# Fitting a minibinder to a helix-turn-helix protein

The surface in question lay toward the C-terminal end of a DNA-binding helix-turn-helix protein. It was mostly helical, and mixed phenylalanines and other nonpolar side chains with several lysines.

Target sequence, possibly one domain of the protein: MKKEEKDYKTRRGWTLEEIATLSELKANGVRIVEIAERLNRNNSSIFKKIGNMGADLYDSDTWKNYASQGSPWKKTELRLVKEIMKNGGFKEAALRVPHSPGSIQTKLFRMGKDFFDESTWDKYAID

Starting minibinder, 88 residues: SMEERLKYIAEKLEEFLKAVVDNAVKLGMKGKTDEELKKSVENGVDIALMAVLGDLLSEKQIEKLTKKIAKKLFKIVKKKIKEEKAAQ

Predicted starting complex, target first:
Amino acid sequence: MKKEEKDYKTRRGWTLEEIATLSELKANGVRIVEIAERLNRNNSSIFKKIGNMGADLYDSDTWKNYASQGSPWKKTELRLVKEIMKNGGFKEAALRVPHSPGSIQTKLFRMGKDFFDESTWDKYAID
Amino acid sequence: SMEERLKYIAEKLEEFLKAVVDNAVKLGMKGKTDEELKKSVENGVDIALMAVLGDLLSEKQIEKLTKKIAKKLFKIVKKKIKEEKAAQ
């Protein structure tokens, strides 16, 4: 396994969606190996997260405390990224929005062509 | 597989670049100058390459590719604007 791929799997923060999935699968008795497979994470990452959250895994009001700093994207943030990218890059954009350069890259990759079409942005961001 | 991953990356990049061209054509139809169009294409290509290939290529490699690809796409943009204006 390349160093970069290993680092991604071991250093990747958890999103609220991933925590919700973990909670649902764990509550339904899905085995850790299957959860790890569905989330594309190491088994140890799953065990560590479950142990870290404890009972909070089943209290959705607490989940924001266990998610990575990547907050939900706002449309205003996407507009700001689009404007900053005219004369800068992901590092410059990351200074102005609460998302890391890597998170911005991943977001734009997922949006693809839709990044250039604001009429599609309800699928990617909140107001 | 590696082949499926590379195909997905290529398809994603193609989609991005088509949108860069389409956006620049829209700007040209609104009267933007050739310099503004060139900047728009370079900017869009840079975004596309960073988003799709940023984990695989260095900043210098992306800059070099951006200039090469943007030059080719700008020619396509100019041709499409000419065709669109002729159709009006």

All structures and binding outcomes here were computed predictions, and none was measured in an experiment. Each mutant was compared with the current lead, the best design up to that point, and mutations were carried forward only where stated. Mutated positions belong to the binder, and the residues they touched belong to the target.

## The first helix and the target's Phe116

The first mutant changed phenylalanine 16 to methionine in the binder's first helix. The starting design could not be placed reliably on the target, so the contacts of Phe16 were unknown. The mutation was predicted to be highly advantageous, and this mutant became the current lead. Met16 settled against the target's Gly112 and Phe116. Glycine leaves a small hollow in a surface, which a flexible chain may have fitted better than a rigid ring.

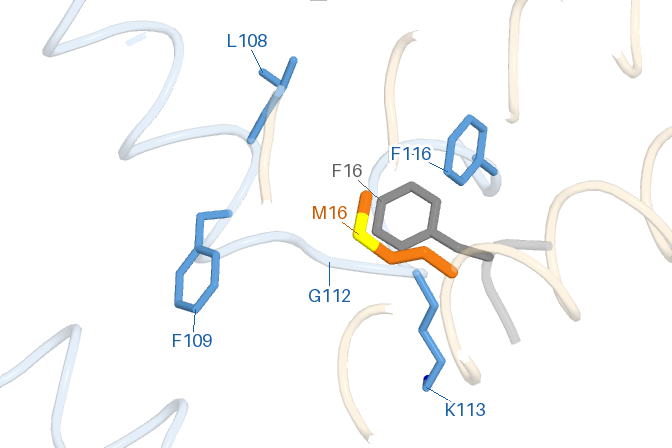
Phenylalanine 16 to methionine near target Gly112 and Phe116, with the old side chain gray, the new one orange and target residues blue. Each close-up shows one of several predicted models, with close polar atoms joined by dashes; the discussion ignores those that don't recur across predictions.

Next came asparagine 23 to threonine and aspartate 55 to alanine. Asn23 grazed the target's Phe116, and Asp55, in a loop, grazed Gln105. The pair was predicted to be tolerated, without benefit. Both contacts stayed marginal, which may explain the indifference, although the binder's Asn43 lost a hydrogen bond to the backbone of target Lys86.

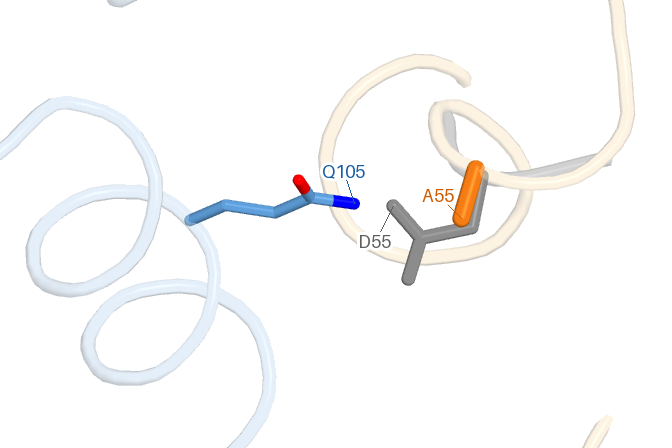
Aspartate 55 to alanine beside target Gln105.

## The second helix and the target's Met85

One mutant combined glutamate 4 to threonine, glutamate 15 to lysine, isoleucine 47 to methionine and methionine 50 to valine. Position 4 had no steady contact, and Glu15 lay near the target's own Glu4. In the second helix, Ile47 touched Met85, Phe115 and Phe116, while Met50 touched Met85 and Phe90. Together the mutations were predicted to be severely damaging. The binder shifted: Lys15 met Lys113, Met47 traded Phe116 for Phe90 and Leu108, and Val50 lost Met85. Disturbed nonpolar packing was a plausible cause, but no single mutation could be blamed.

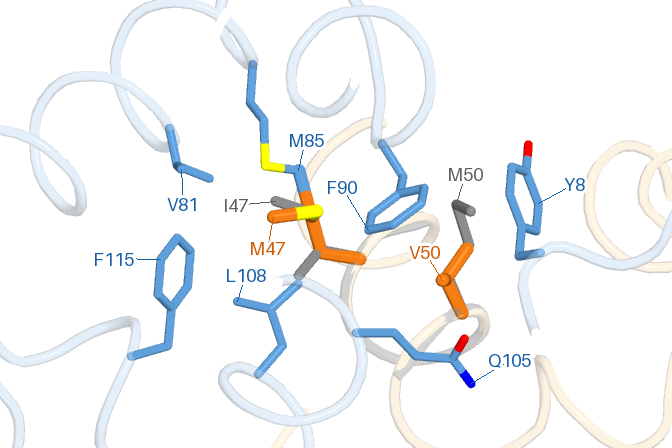
Isoleucine 47 to methionine and methionine 50 to valine near target Met85, Phe90 and Phe115, with the old binder overlaid on the new pose.

Valine 20 to methionine was paired with isoleucine 47 to leucine, changing two residues that rested on target Phe116. The prediction was again one of severe damage. Met20 kept that contact, whereas Leu47 lost it and reached Lys82. Isoleucine's particular branching may have mattered, though the larger residue at 20 could also have contributed.

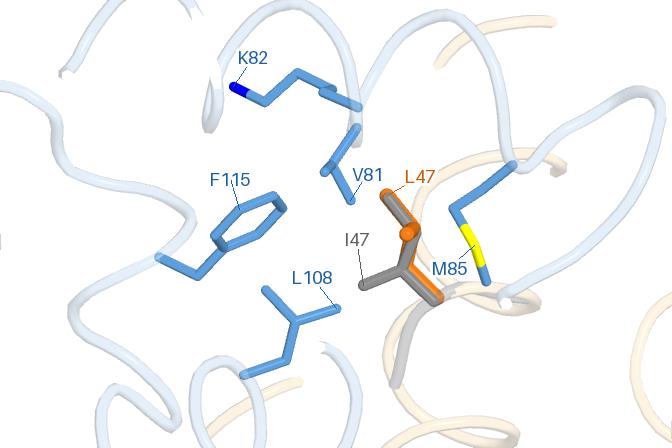
Isoleucine 47 to leucine near target Lys82, Met85 and Phe115, with the old binder overlaid on the new pose.

Another mutant carried asparagine 43 to histidine and methionine 50 to glutamate. Asn43 had hydrogen-bonded to the backbone of Lys86, and Met50 had covered Met85 and Phe90. This combination was predicted to be damaging. His43 added a hydrogen bond to the Lys82 backbone, while Glu50 kept methionine's neighbors. A charge pressed against nonpolar groups gives up favorable contact with water, which probably outweighed any gain.

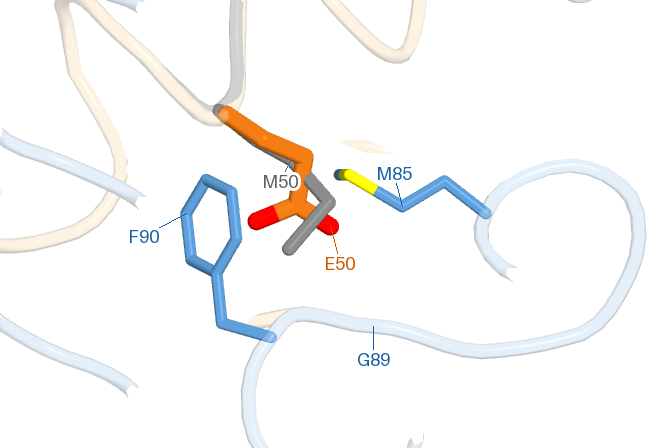
Methionine 50 to glutamate beside target Met85, Gly89 and Phe90.

## The rim, from the target's Lys86 to Phe109

Leucine 6 to glutamate, asparagine 43 to histidine, aspartate 46 to leucine and aspartate 55 to asparagine were made together. Leu6 had no lasting contact, Asn43 bonded to the Lys86 backbone, and Asp46 and Asp55 brushed Met85 and Gln105, respectively. The set was predicted to be advantageous, and all four entered the current lead. His43 leaned on Lys86, Leu46 skimmed Met85 and Lys86, and Asn55 only brushed Gln105. These light contacts did not explain the gain.

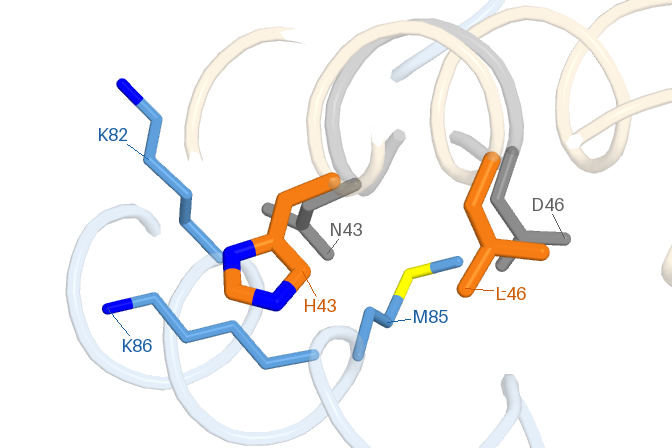
Asparagine 43 to histidine and aspartate 46 to leucine near target Lys82, Met85 and Lys86.

In the first helix, tyrosine 8 to glutamate accompanied asparagine 23 to lysine. Tyr8 had rested on target Phe109, and Asn23 had grazed Phe116. Predicted to be advantageous, this mutant became the current lead. Glu8 still touched Phe109, and Lys23 lay near the like-charged Lys82. The binder's Glu15 gained a hydrogen bond to the target's Lys113 backbone and its Asn55 gained one to Gln105, while its Ala19 left Phe116. The benefit may therefore have been indirect, and neither mutation could be credited alone.

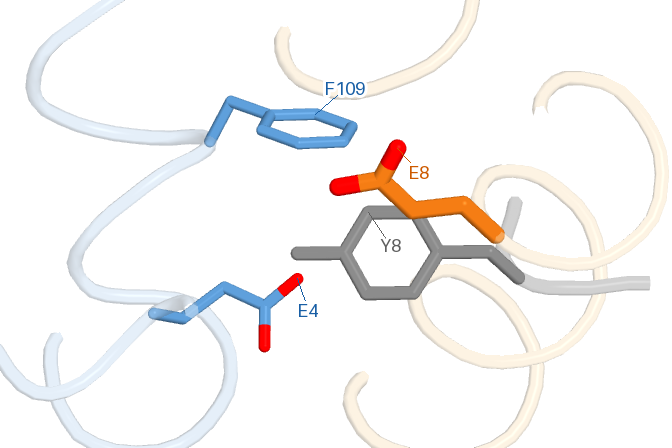
Tyrosine 8 to glutamate with target Glu4 and Phe109.

The binder's His43 now touched Lys82 and Lys86 and hydrogen-bonded to the Lys82 backbone. Changing histidine 43 to aspartate was predicted to be tolerated, leaving the current lead in place. Asp43 touched only Lys86, so the bond to Lys82 seemed dispensable, or was offset by placing a negative charge near lysines.

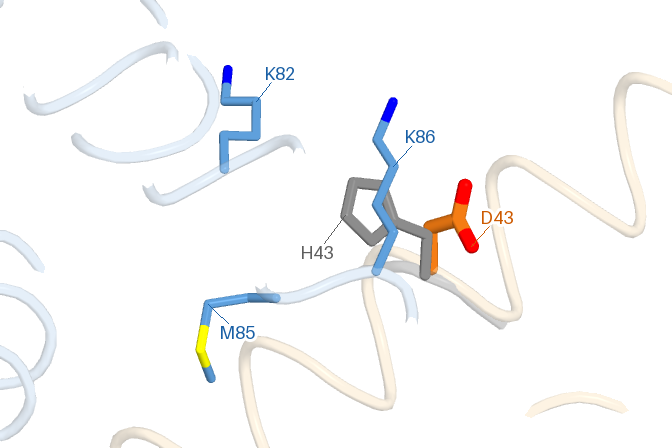
Histidine 43 to aspartate near target Lys82, Met85 and Lys86.

## Around the target's Gly112 and Lys113

Methionine 16 to leucine altered the residue lying over Gly112 and Phe116. It was predicted to be damaging. Leu16 had the same partners, so the contacts alone gave no explanation. A branched side chain perhaps followed this surface less closely than methionine did.

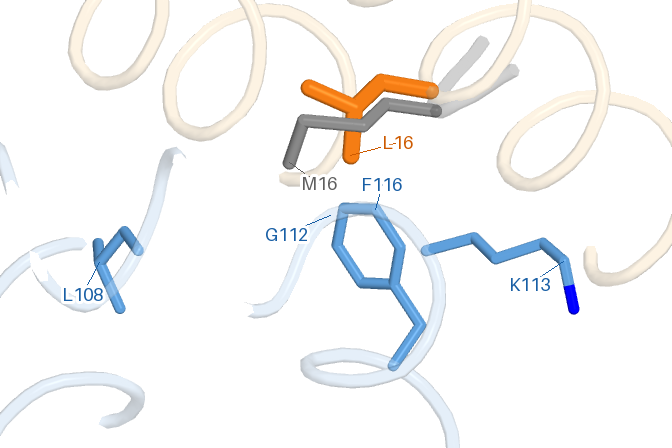
Methionine 16 to leucine near target Gly112 and Phe116.

Glutamate 8 to tyrosine and histidine 43 to asparagine restored two starting residues. Glu8 had touched Phe109, and His43 had touched Lys82 and Lys86. The double reversal was predicted to be damaging. Tyr8 reached a separate target patch at Glu24, Leu25 and Asn28, while Asn43 kept only Lys86. The binder's Arg5 approached the target's Arg31, and the binder's Glu15 let go of Lys113. Charge repulsion and lost hydrogen bonds may have cost more than the added contacts returned.

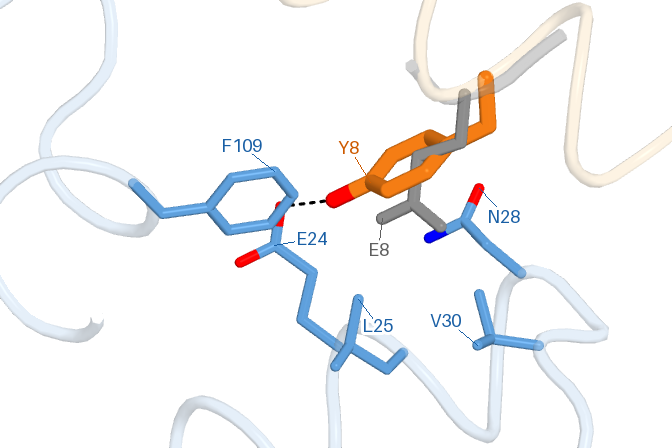
Glutamate 8 to tyrosine near target Glu24, Leu25, Asn28 and Phe109, with the old binder overlaid on the new pose.

Methionine 16 to tryptophan came with asparagine 55 to tyrosine. Met16 had covered Gly112 and Phe116, and Asn55 had hydrogen-bonded to Gln105. In the prediction, this was severely damaging. Trp16 additionally reached Phe115 and Tyr55 bonded to Thr106, but the hydrogen bonds from binder positions 51 and 55 to Gln105 disappeared, as did that from Glu15 to Lys113. The two large rings may have pried neighboring contacts apart.

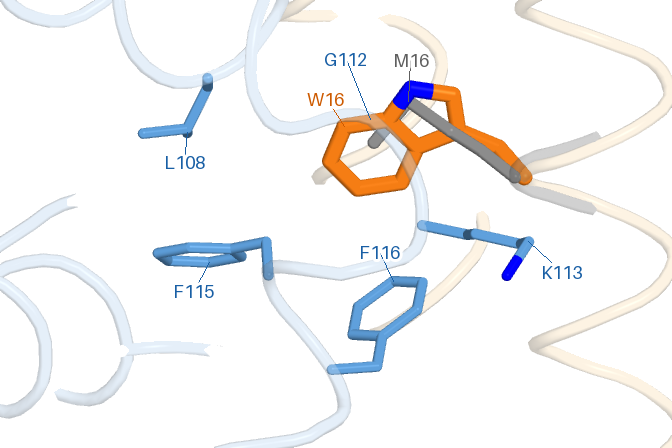
Methionine 16 to tryptophan among target Gly112, Phe115 and Phe116.

## Between the target's Phe90 and Phe116

Leucine 46 to isoleucine was combined with methionine 50 to histidine. Leu46 had hardly reached Met85, whereas Met50 lay against Met85 and Phe90 and bonded through its backbone to Gln105. The mutant was predicted to be damaging. Ile46 stayed peripheral, and His50 kept the packing but lost the hydrogen bond. A polar ring probably suited this greasy patch poorly.

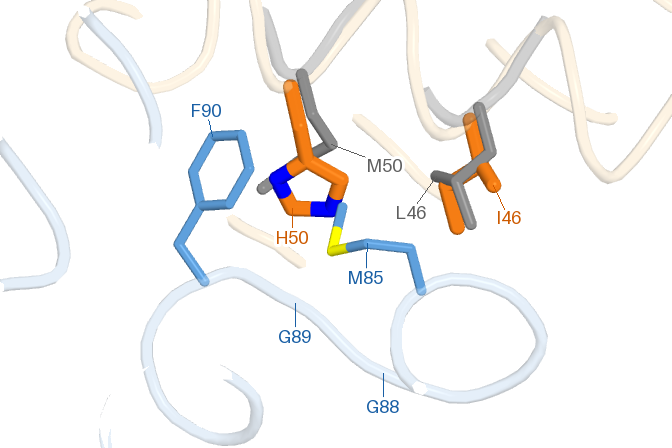
Methionine 50 to histidine and leucine 46 to isoleucine near target Met85 and Phe90.

Leucine 46 to valine, on its own, shortened the side chain that skimmed Met85. This was predicted to be tolerated, with no gain to carry forward. Val46 made only glancing contact with Met85 and Lys86, suggesting that the position bore little load.

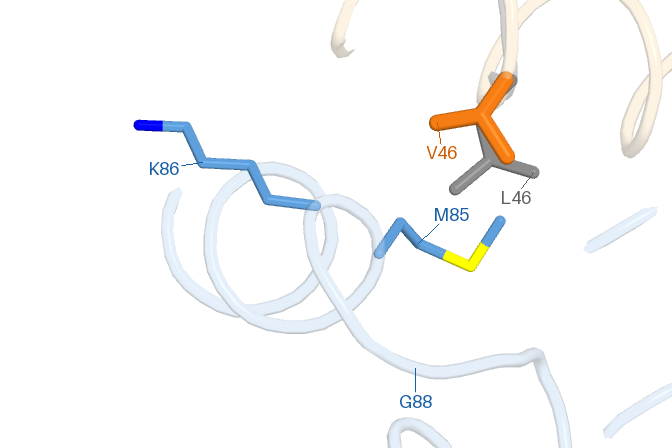
Leucine 46 to valine beside target Met85, Lys86 and Gly88.

The next mutant joined methionine 16 to threonine with glycine 44 to isoleucine. Met16 had sat on Gly112 and Phe116, and Gly44 had just reached Phe116. The effect was predicted to be severely damaging, and the binder could no longer be placed with confidence. Shrinking one side chain while adding bulk nearby may have spoiled the fit around Phe116.

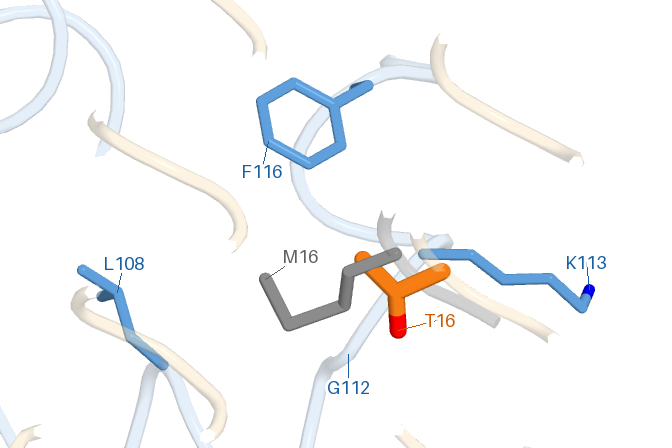
Methionine 16 to threonine with target Gly112 and Phe116.

Methionine 16 to isoleucine and methionine 50 to phenylalanine replaced the residues over Gly112 and Phe116 and over Met85 and Phe90, respectively. This exchange was predicted to be damaging. Both kept those partners, and Phe50 added Gly89 but lost the backbone bond to Gln105. Nonpolar character alone was apparently not enough at one or both positions.

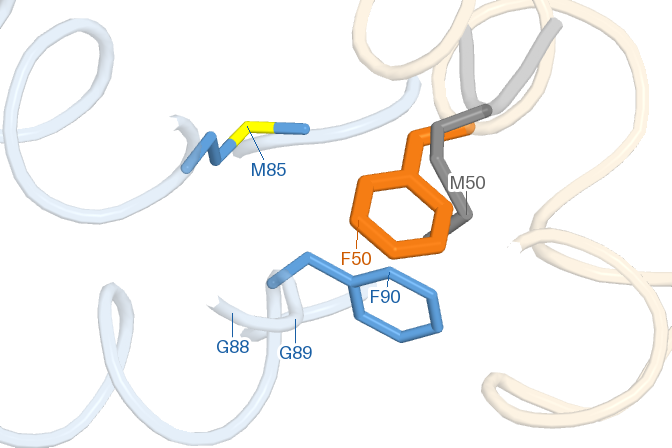
Methionine 50 to phenylalanine near target Met85, Gly89 and Phe90.

Histidine 43 to glutamine was tested with lysine 72 to isoleucine. His43 had engaged Lys82 and Lys86, while the binder's Lys72, in the third helix, had no stable contact. The two were predicted to be tolerated, and the current lead stood. Gln43 touched only Lys86 and Ile72 remained uninvolved, again suggesting that the bond to Lys82 was optional.

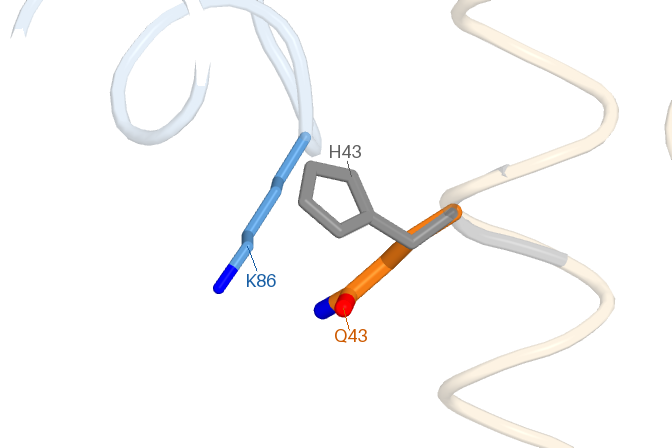
Histidine 43 to glutamine beside target Lys86, with the old binder overlaid on the new pose.

## Along the target's Gln105 and Phe109

Asparagine 55 to phenylalanine changed the loop residue that hydrogen-bonded to Gln105. This single mutation was predicted to be damaging. Phe55 still lay against Gln105, but its side chain had no polar group to make the bond, the likely source of the loss.

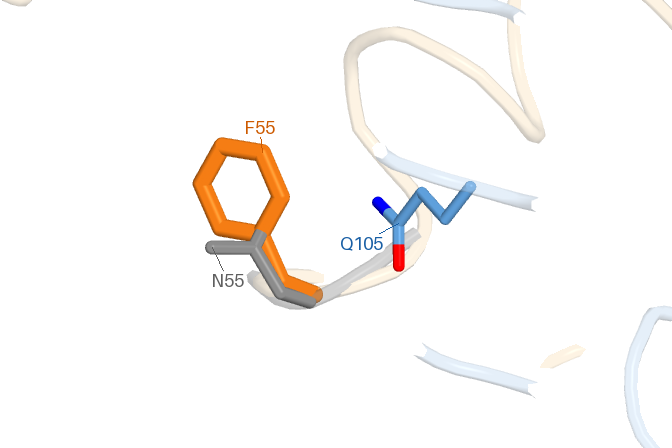
Asparagine 55 to phenylalanine beside target Gln105.

Methionine 16 to threonine and methionine 50 to asparagine put small polar residues where the methionines had covered Gly112, Phe116, Met85 and Phe90. The result was predicted to be severely damaging. Those neighbors remained and the first helix gained contacts, but binder positions 50 and 55 lost their hydrogen bonds to Gln105. The shorter side chains probably also buried less nonpolar surface.

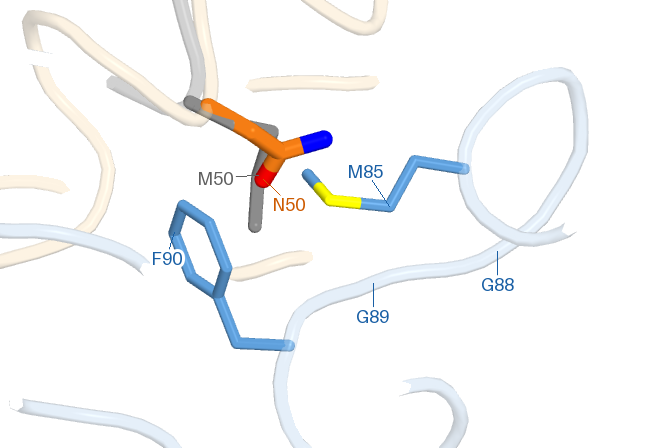
Methionine 50 to asparagine near target Met85 and Phe90.

Valine 52 to tyrosine enlarged a second-helix residue resting on Phe109. It was predicted to be damaging. Tyr52 hydrogen-bonded to the Phe109 backbone and the binder's Ile9 gained contact with that residue, but the binder's Glu8 and Lys12 lost theirs, including a hydrogen bond from Lys12. The tyrosine seemed to displace more than it supplied.

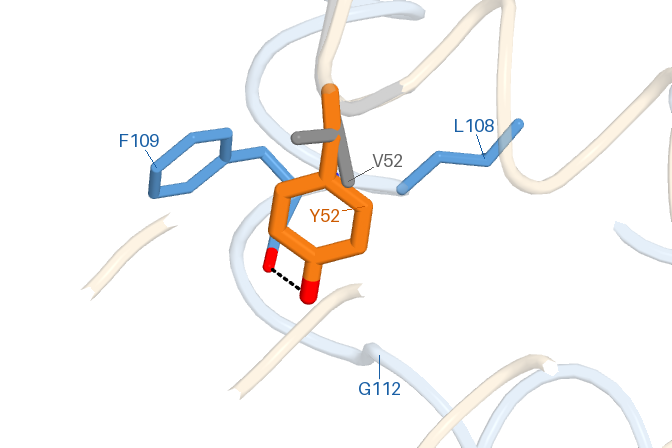
Valine 52 to tyrosine near target Leu108, Phe109 and Gly112.

## The interface as a whole

The best design was the mutant that introduced Glu8 and Lys23, which also carried Glu6, Met16, His43, Leu46 and Asn55. Its interface was confidently modelled, and it was predicted to bind far better than the start.

Final sequence: SMEEREKEIAEKLEEMLKAVVDKAVKLGMKGKTDEELKKSVEHGVLIALMAVLGNLLSEKQIEKLTKKIAKKLFKIVKKKIKEEKAAQ

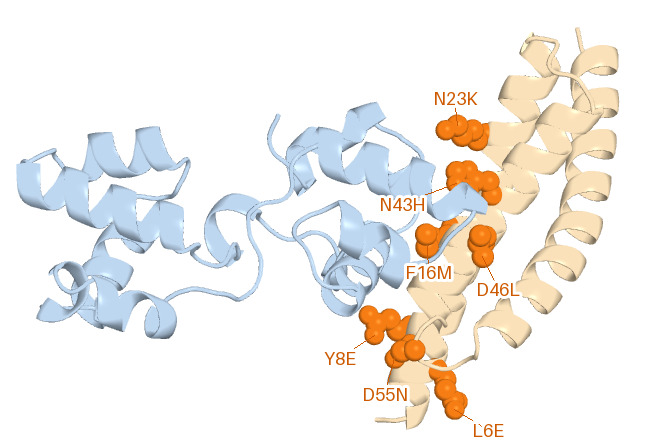
The final complex, with the target pale blue, the binder pale orange and side chains that differ from the start as orange spheres.

The predictions favored a nonpolar center with closely matched shapes. On the binder, that meant flexible methionine at 16 over target Gly112 and Phe116, isoleucine at 47 against Met85, Phe115 and Phe116, and methionine at 50 across Met85 and Phe90. The evidence was firmest at 16, since 47 and 50 were only changed alongside other positions.

Around that center, they favored a compact valine at 52 beside target Phe109 and a small hydrogen-bonding residue, asparagine, at 55 facing Gln105. Binder positions 43 and 46 accepted some variety. They disfavored aromatic or branched residues at 16, polar or charged residues at 50, and large rings at 52 or 55, even where these created new contacts.